The target is a BadM/Rrf2 family transcriptional regulator from Bacteroidota.

Target sequence: MFISKTSEYALRILTYMALNNETQFSAQSLYEELEIPKRYLMRLLTDLSKSGFINATRGRSGGYVFARPIETIYFSEIINSVEDLQSFEGCVLGNSVCPVDKPCALHHIWEKPKQAFLETIKTTTLADLLL

Starting binder sequence: MSLEEEAEEELERLRREESENEDVAFFLEMYEEIRLVFHVFGFPNKRLVRKMARTFRKSLEQVEDEKYRELKELMLAMIDELEEA

All structures and binding effects described here are computed, and none has been measured.

Round 1 changes binder glutamate 29 to glycine, removing a salt bridge to target Lys114 from the second helix. Predicted binding is essentially unchanged, and the starting design remains the reference. Gly29 only grazes target Phe2, suggesting that the salt bridge contributes little.

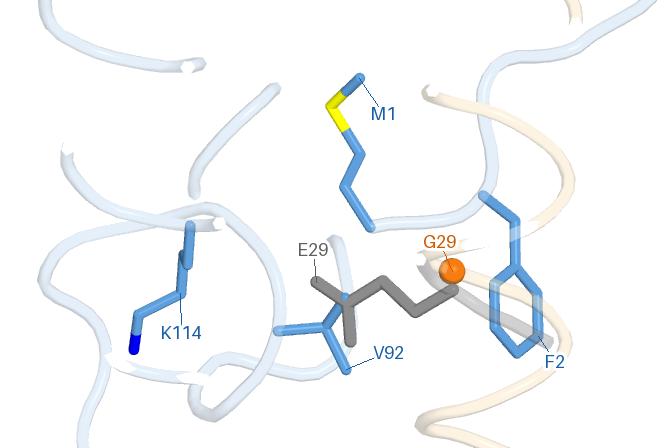
Glutamate 29 to glycine near target Phe2 and Lys114, with the old side chain gray, the new one orange and target residues blue. Only one of the repeated predictions is pictured each time, with dashes for its possible hydrogen bonds; the text goes by what most predictions agree on, which may be fewer bonds.

Round 2 swaps binder glutamate 33 to methionine and methionine 75 to leucine. Glu33 lies against target Phe117, while Met75, in the fourth helix, has no persistent target contact. The pair gives a predicted gain and becomes the reference. Met33 keeps Phe117 and adds target Phe88 and Lys114, whereas Leu75 stays off the interface. A flexible nonpolar chain plausibly suits these aromatic rings better than a carboxylate, although the two swaps are not separated.

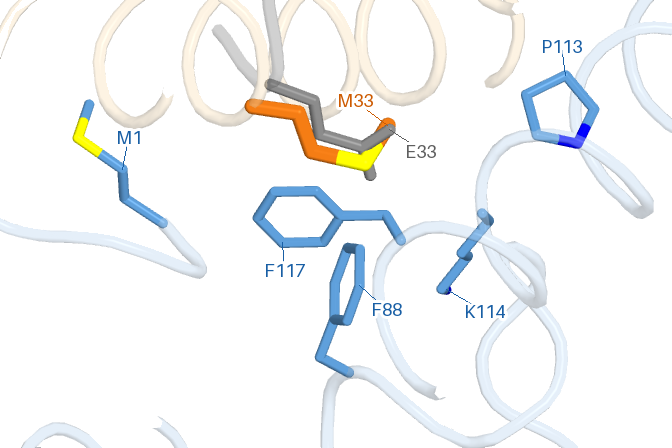
Glutamate 33 to methionine among target Phe88, Lys114 and Phe117.

Round 3 changes binder leucine 36 to isoleucine, where the leucine touches target Ile3, Leu11 and Phe117. Predicted binding is stronger, and the swap is carried forward. Ile36 retains those partners and also reaches target Glu8. Since the two side chains are isomers, the benefit probably comes from a branching pattern that fits this hydrophobic site more closely.

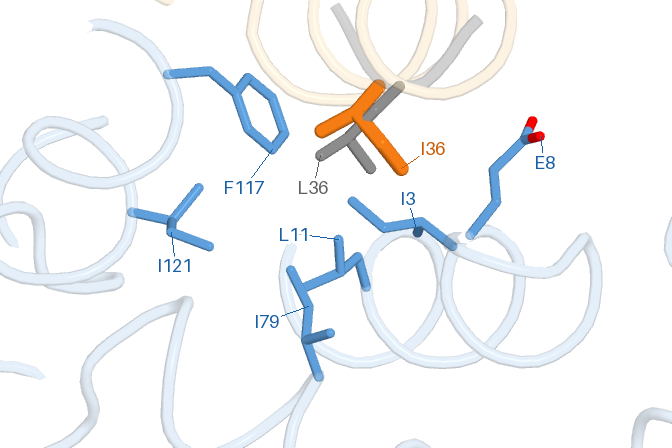
Leucine 36 to isoleucine with target Ile3, Glu8, Leu11 and Phe117.

Round 4 takes binder glutamate 22 to glycine. The glutamate only brushes target Leu93 and Cys104. The predicted effect is neutral, so the reference stands. Gly22 makes no lasting contact, and the glutamate appears dispensable.

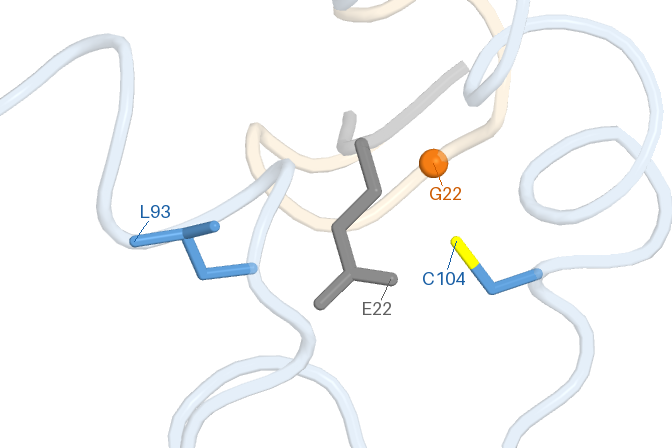
Glutamate 22 to glycine beside target Leu93 and Cys104.

Round 5 combines binder isoleucine 36 to tyrosine with phenylalanine 41 to histidine. Ile36 sits among target Ile3, Glu8, Leu11 and Phe117, and Phe41 meets target Phe75 and Thr120. A large predicted loss follows, and both swaps are dropped. The complex cannot be modelled reliably, so the new contacts are unknown. Tyrosine may crowd its site, or histidine may be too polar for Phe75.

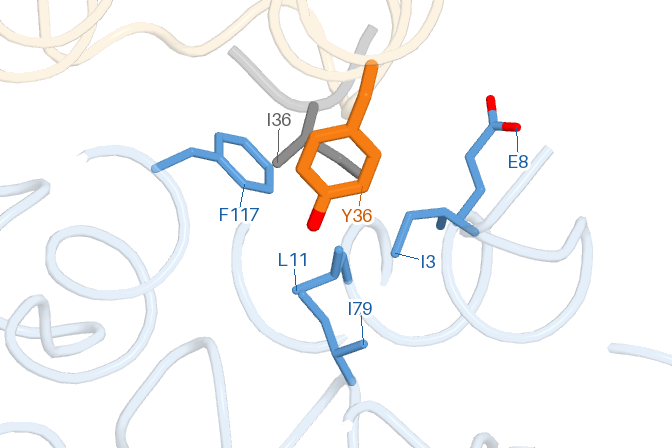
Isoleucine 36 to tyrosine with target Ile3, Glu8, Leu11 and Phe117.

Round 6 changes binder glutamate 8 to methionine, methionine 33 to phenylalanine and phenylalanine 41 to methionine. The old residues lie, respectively, at the edge of target Lys5, against Lys114 and Phe117, and against Phe75 and Thr120. The set is predicted to diminish binding sharply and is discarded. Met8 has no stable contact, Phe33 keeps the methionine's partners, and Met41 touches target Leu11, Phe75 and Ile121. Elsewhere, binder Ile36 loses Phe117, and binder Glu32 loses its hydrogen bond to the backbone of target Ile3. A rigid ring at position 33 may displace its neighbors, but no single swap can be blamed.

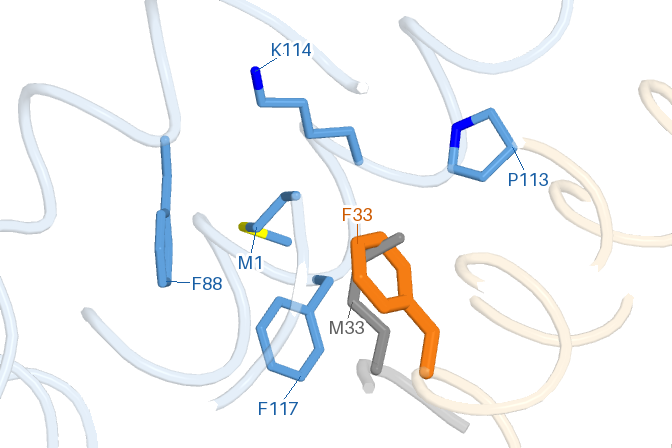
Methionine 33 to phenylalanine near target Phe88, Lys114 and Phe117.

Round 7 swaps binder phenylalanine 26 to valine, phenylalanine 41 to isoleucine and phenylalanine 56 to glutamine. Phe26 covers target Leu106, His107 and Trp110; Phe41 touches Phe75 and Thr120; and Phe56, in the third helix, rests on Pro113. Predicted binding is much weaker, and the reference is retained. Val26 loses His107, Ile41 loses Thr120, and Gln56 scarcely reaches Pro113. Removing these rings together probably leaves too little nonpolar surface against the target.

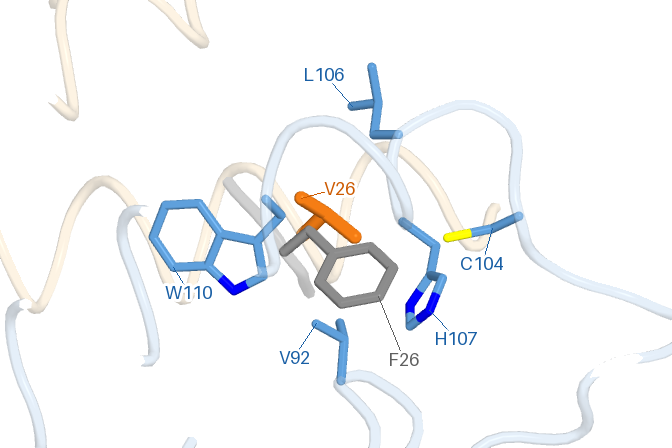
Phenylalanine 26 to valine with target Leu106, His107 and Trp110.

Round 8 changes binder isoleucine 36 to valine, phenylalanine 41 to tyrosine and glutamine 62 to aspartate. Ile36 occupies the site lined by target Ile3, Glu8, Leu11 and Phe117, Phe41 meets Phe75 and Thr120, and Gln62 touches Ile109. The predicted effect is negative, and none is kept. Asp62 still touches Ile109, but Val36 no longer reaches Glu8 or Leu11, and Tyr41 has no consistent partner. An underfilled site at 36 and an awkward hydroxyl at 41 are both possible causes.

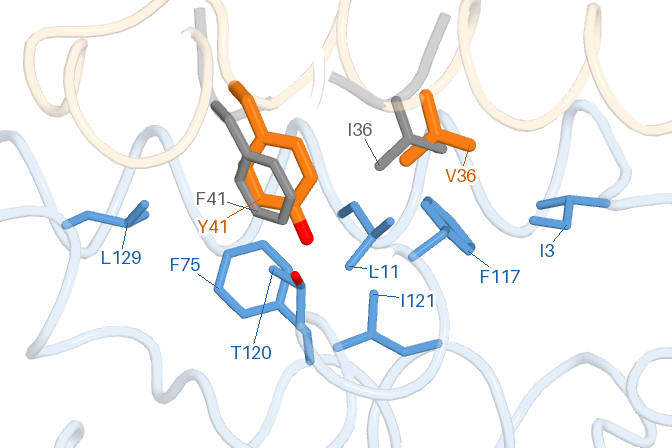
Isoleucine 36 to valine and phenylalanine 41 to tyrosine, with target Ile3, Leu11, Phe75 and Phe117.

In round 9, the swap is binder arginine 35 to tryptophan. The arginine forms a salt bridge with target Glu8 while lying near the like charge of target Lys5. The result is a predicted loss, leaving the reference in place. Trp35 rests against Glu8 without pairing with its charge, and binder Ile36 loses that residue as a contact. The salt bridge seems to be worth more than relief from the Lys5 repulsion.

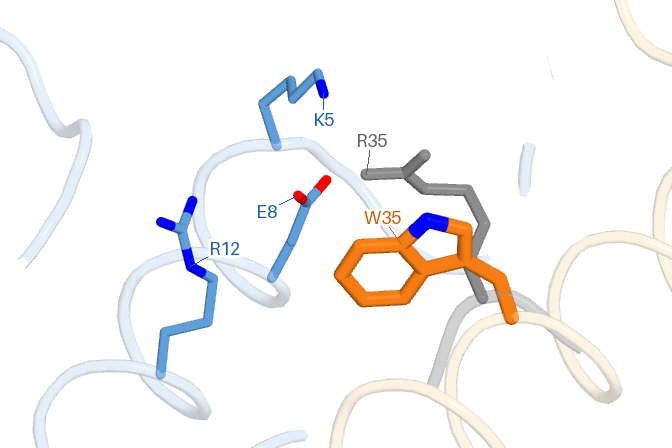
Arginine 35 to tryptophan beside target Lys5, Glu8 and Arg12.

Round 10 changes binder methionine 33 to arginine, at the position touching target Lys114 and Phe117. The predicted effect is strongly negative, and methionine stays. No dependable bound arrangement emerges. Arginine would bring a positive charge into a largely nonpolar site next to Lys114, which may explain the result.

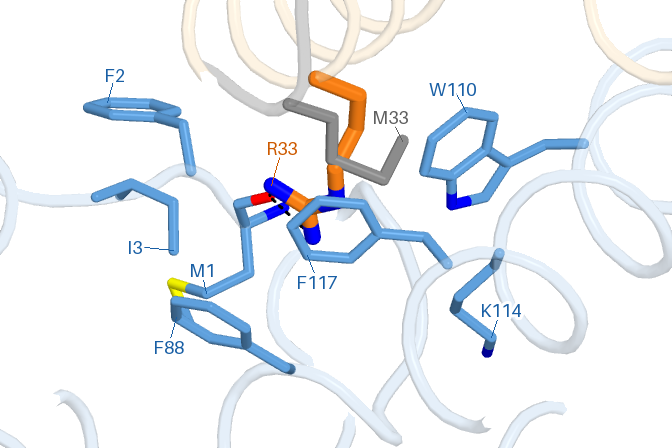
Methionine 33 to arginine among target Phe88, Trp110, Lys114 and Phe117.

Round 11 swaps binder arginine 35 to tyrosine, again replacing the salt-bridge partner of target Glu8. Predicted binding is weaker, and the swap is set aside. Tyr35 makes only marginal contact with Glu8, while binder Glu32 loses its hydrogen bond to target Ile3 and binder Ile36 loses target Leu11. Both aromatic replacements thus point to the value of a positive charge here.

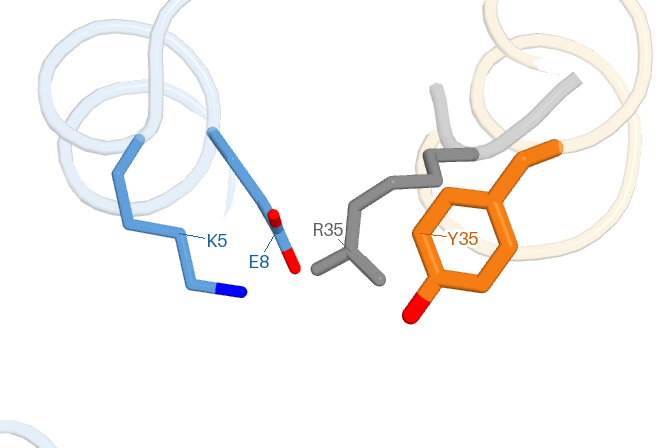
Arginine 35 to tyrosine beside target Lys5 and Glu8.

Round 12 changes binder glutamate 22 to isoleucine, where the glutamate skims target Leu93 and Cys104. There is no appreciable predicted change, and the reference holds. Ile22 does settle against target Val92, Val100 and Cys104. Taken with the glycine result, this suggests a peripheral position where added contact counts for little.

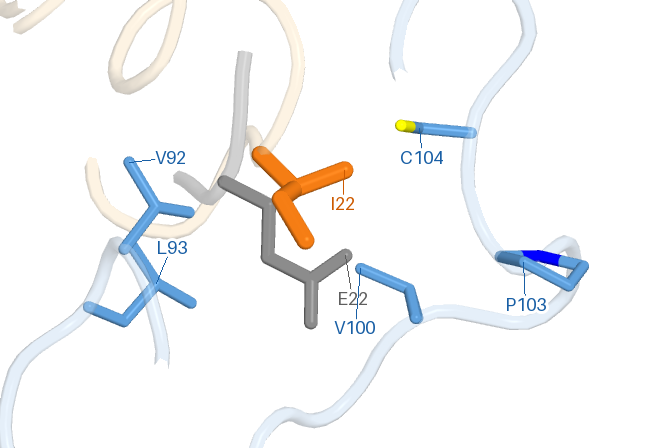
Glutamate 22 to isoleucine near target Val92, Leu93, Val100 and Cys104.

Round 13 takes binder asparagine 45 to methionine in the loop after the second helix, where the asparagine touches target Leu129. Predicted binding stays level, and the swap is not adopted. Met45 adds target Thr124, but binder Glu32 loses its contacts with target Phe2 and Ile3, so the changes may cancel.

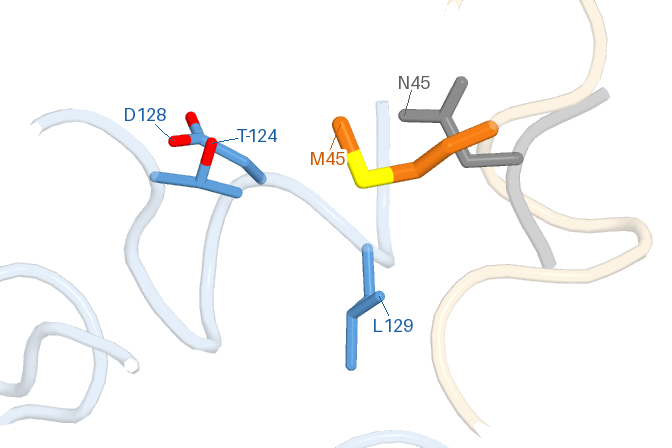
Asparagine 45 to methionine with target Thr124, Asp128 and Leu129.

Round 14 combines binder methionine 30 to valine, methionine 33 to tryptophan and methionine 52 to tyrosine. Met30 contacts target Trp110 and Pro113, Met33 contacts Lys114 and Phe117, and Met52 contacts Ala116 and Phe117. Together they produce a large predicted loss and are abandoned. Tyr52 gains hydrogen bonds to Thr120 and the Ala116 backbone, but Val30 loses Pro113 and Trp33 loses Lys114. Binder Phe26 and Phe27 also give up contacts. The altered bulk may unseat the second helix, although the individual contributions are unresolved.

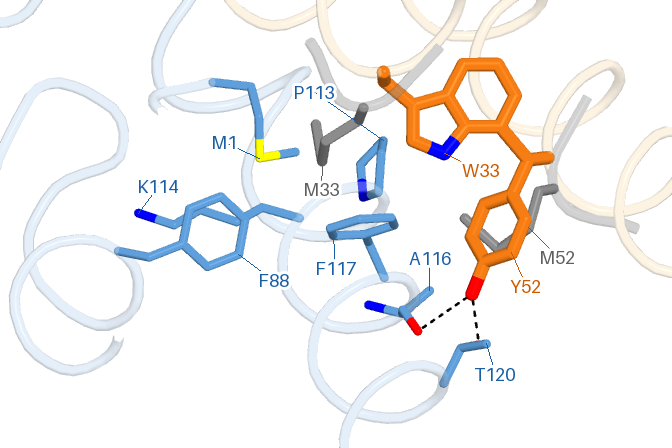
Methionine 52 to tyrosine and methionine 33 to tryptophan, with target Lys114, Ala116, Phe117 and Thr120.

Round 15 swaps binder glutamate 29 to histidine. In the reference, the glutamate touches target Phe2 and pairs with Lys114. The swap is predicted to boost binding, and this design becomes the reference. His29 nestles among target Met1, Phe2, Val92 and Trp110 and forms a hydrogen bond to the Val92 backbone. Nearby, binder Met33 gains Trp110 as binder Phe27 loses it. Because glycine was neutral at position 29, the gain probably comes from the ring's packing and hydrogen bond rather than from removing the charge.

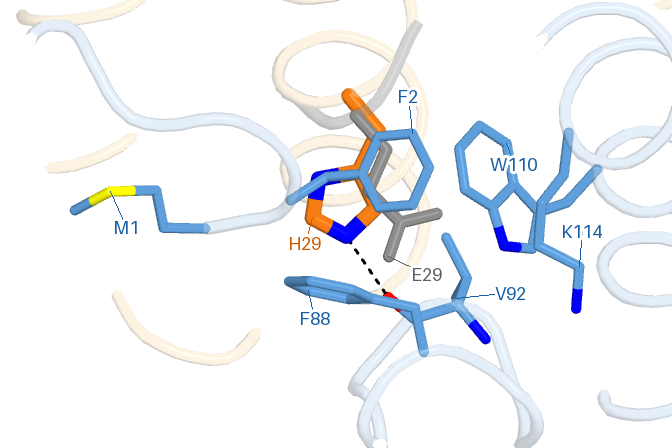
Glutamate 29 to histidine among target Met1, Phe2, Val92 and Trp110.

Round 16 changes binder histidine 39 to asparagine, where the histidine leans on target Arg12. The predicted effect is negligible, and histidine is retained. Asn39 forms a hydrogen bond to target Glu8, but binder Val40, Phe41 and Pro44 each lose a target contact, perhaps offsetting it.

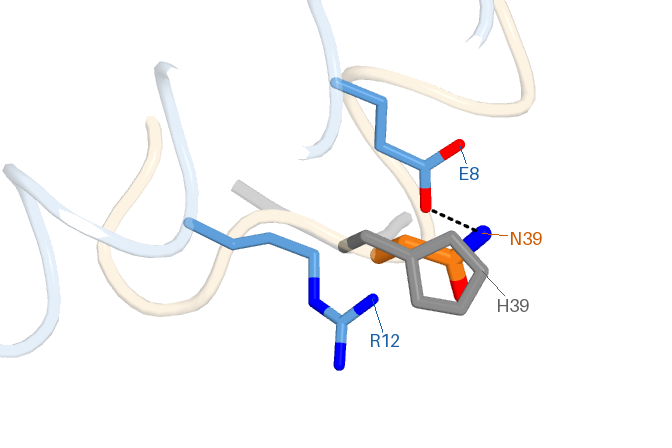
Histidine 39 to asparagine beside target Glu8 and Arg12.

Round 17 swaps binder alanine 25 to arginine. The alanine is just within reach of target Val92 and Leu93. Predicted binding is about the same, and the reference is unchanged. Arg25 lies against Val92 while binder Glu22 loses that contact, so one residue may simply stand in for the other.

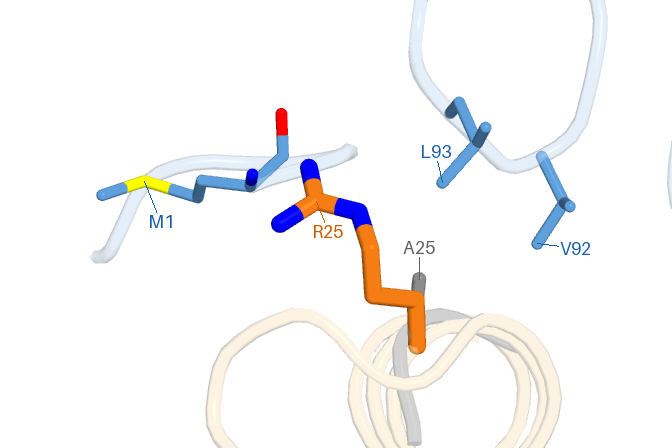
Alanine 25 to arginine near target Met1, Val92 and Leu93.

Round 18 changes binder glutamate 22 to proline, phenylalanine 41 to leucine and methionine 52 to histidine. Glu22 now touches target Val92 and Leu93; Phe41 touches Phe75, Thr120 and Ile121; and Met52 touches Phe117 and Thr120. The predicted effect is positive, and all three enter the reference. Pro22 rests on Leu93, Leu41 keeps only Phe75, and His52 meets Ala116 and forms a hydrogen bond to Thr120. Binder Arg15 and Val37 gain target Met1 and Phe117, respectively, while a few other contacts lapse. Proline may stabilize the start of the helix and histidine may supply a well-placed polar bond, but the credit belongs to the set.

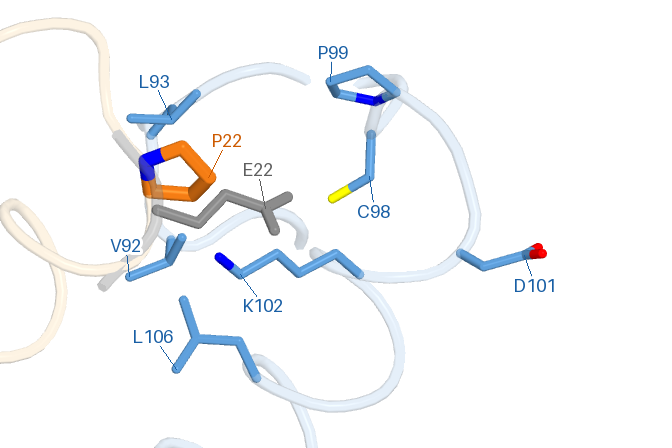
Glutamate 22 to proline near target Val92, Leu93 and Lys102.

Round 19 repeats binder alanine 25 to arginine, with the alanine now seated against target Val92. This time the swap is predicted to diminish binding, and it is not kept. Arg25 shifts to target Leu93, touching it and forming a hydrogen bond to its backbone. The difference from round 17 suggests that context matters: here arginine displaces a close alanine contact, whereas earlier that contact was marginal.

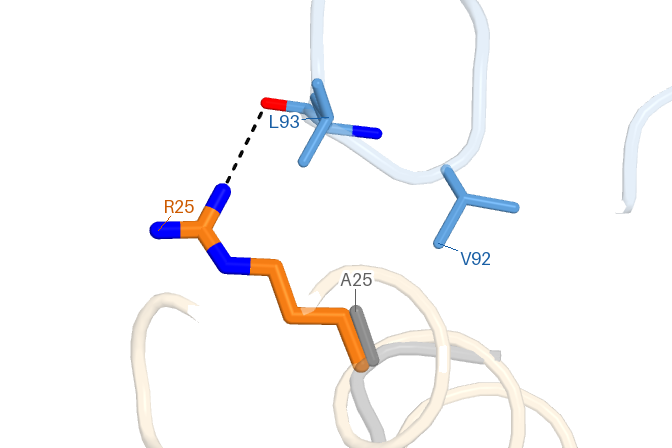
Alanine 25 to arginine with target Val92 and Leu93.

The best design is the reference from round 18, with a confidently modelled interface and much stronger predicted binding than the start. Its new residues are Pro22, His29, Met33, Ile36, Leu41, His52 and Leu75.

Final binder sequence: MSLEEEAEEELERLRREESENPDVAFFLHMYEMIRIVFHVLGFPNKRLVRKHARTFRKSLEQVEDEKYRELKELLLAMIDELEEA

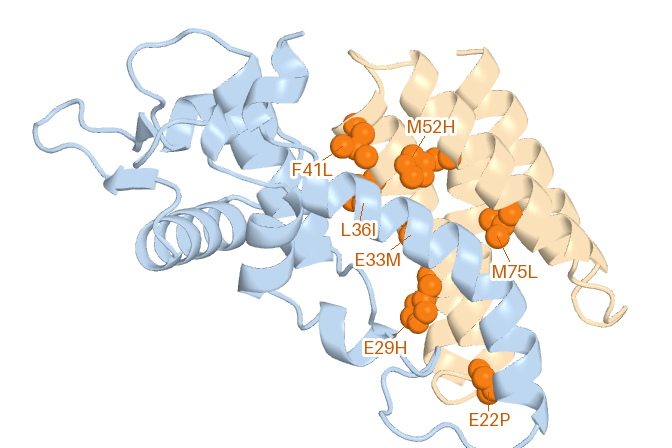
The final complex, with the target pale blue, the binder pale orange and side chains that differ from the start as orange spheres.

The predictions favor a binder whose second helix presents closely fitted, mostly nonpolar side chains. The clearest preferences are histidine at binder position 29, between target Phe2, Val92 and Trp110; isoleucine at 36, against target Ile3, Leu11 and Phe117; and arginine at 35, paired with target Glu8. Methionine is favored at 33, beside target Lys114 and Phe117. Evidence from combined swaps also supports keeping binder Phe26 on target Trp110 and binder Met30 and Phe56 on target Pro113, with leucine at 41 facing target Phe75 and histidine at 52 bonding to target Thr120. Binder positions 22, 39 and 45 tolerate the single swaps tried, and a small residue is favored at 25 once it sits against target Val92.

The predictions argue against arginine at binder position 33 and aromatic replacements at 35. Less certainly, they disfavor large rings at 33, either tyrosine or valine at 36, polar rings at 41, and removing several interface phenylalanines at once.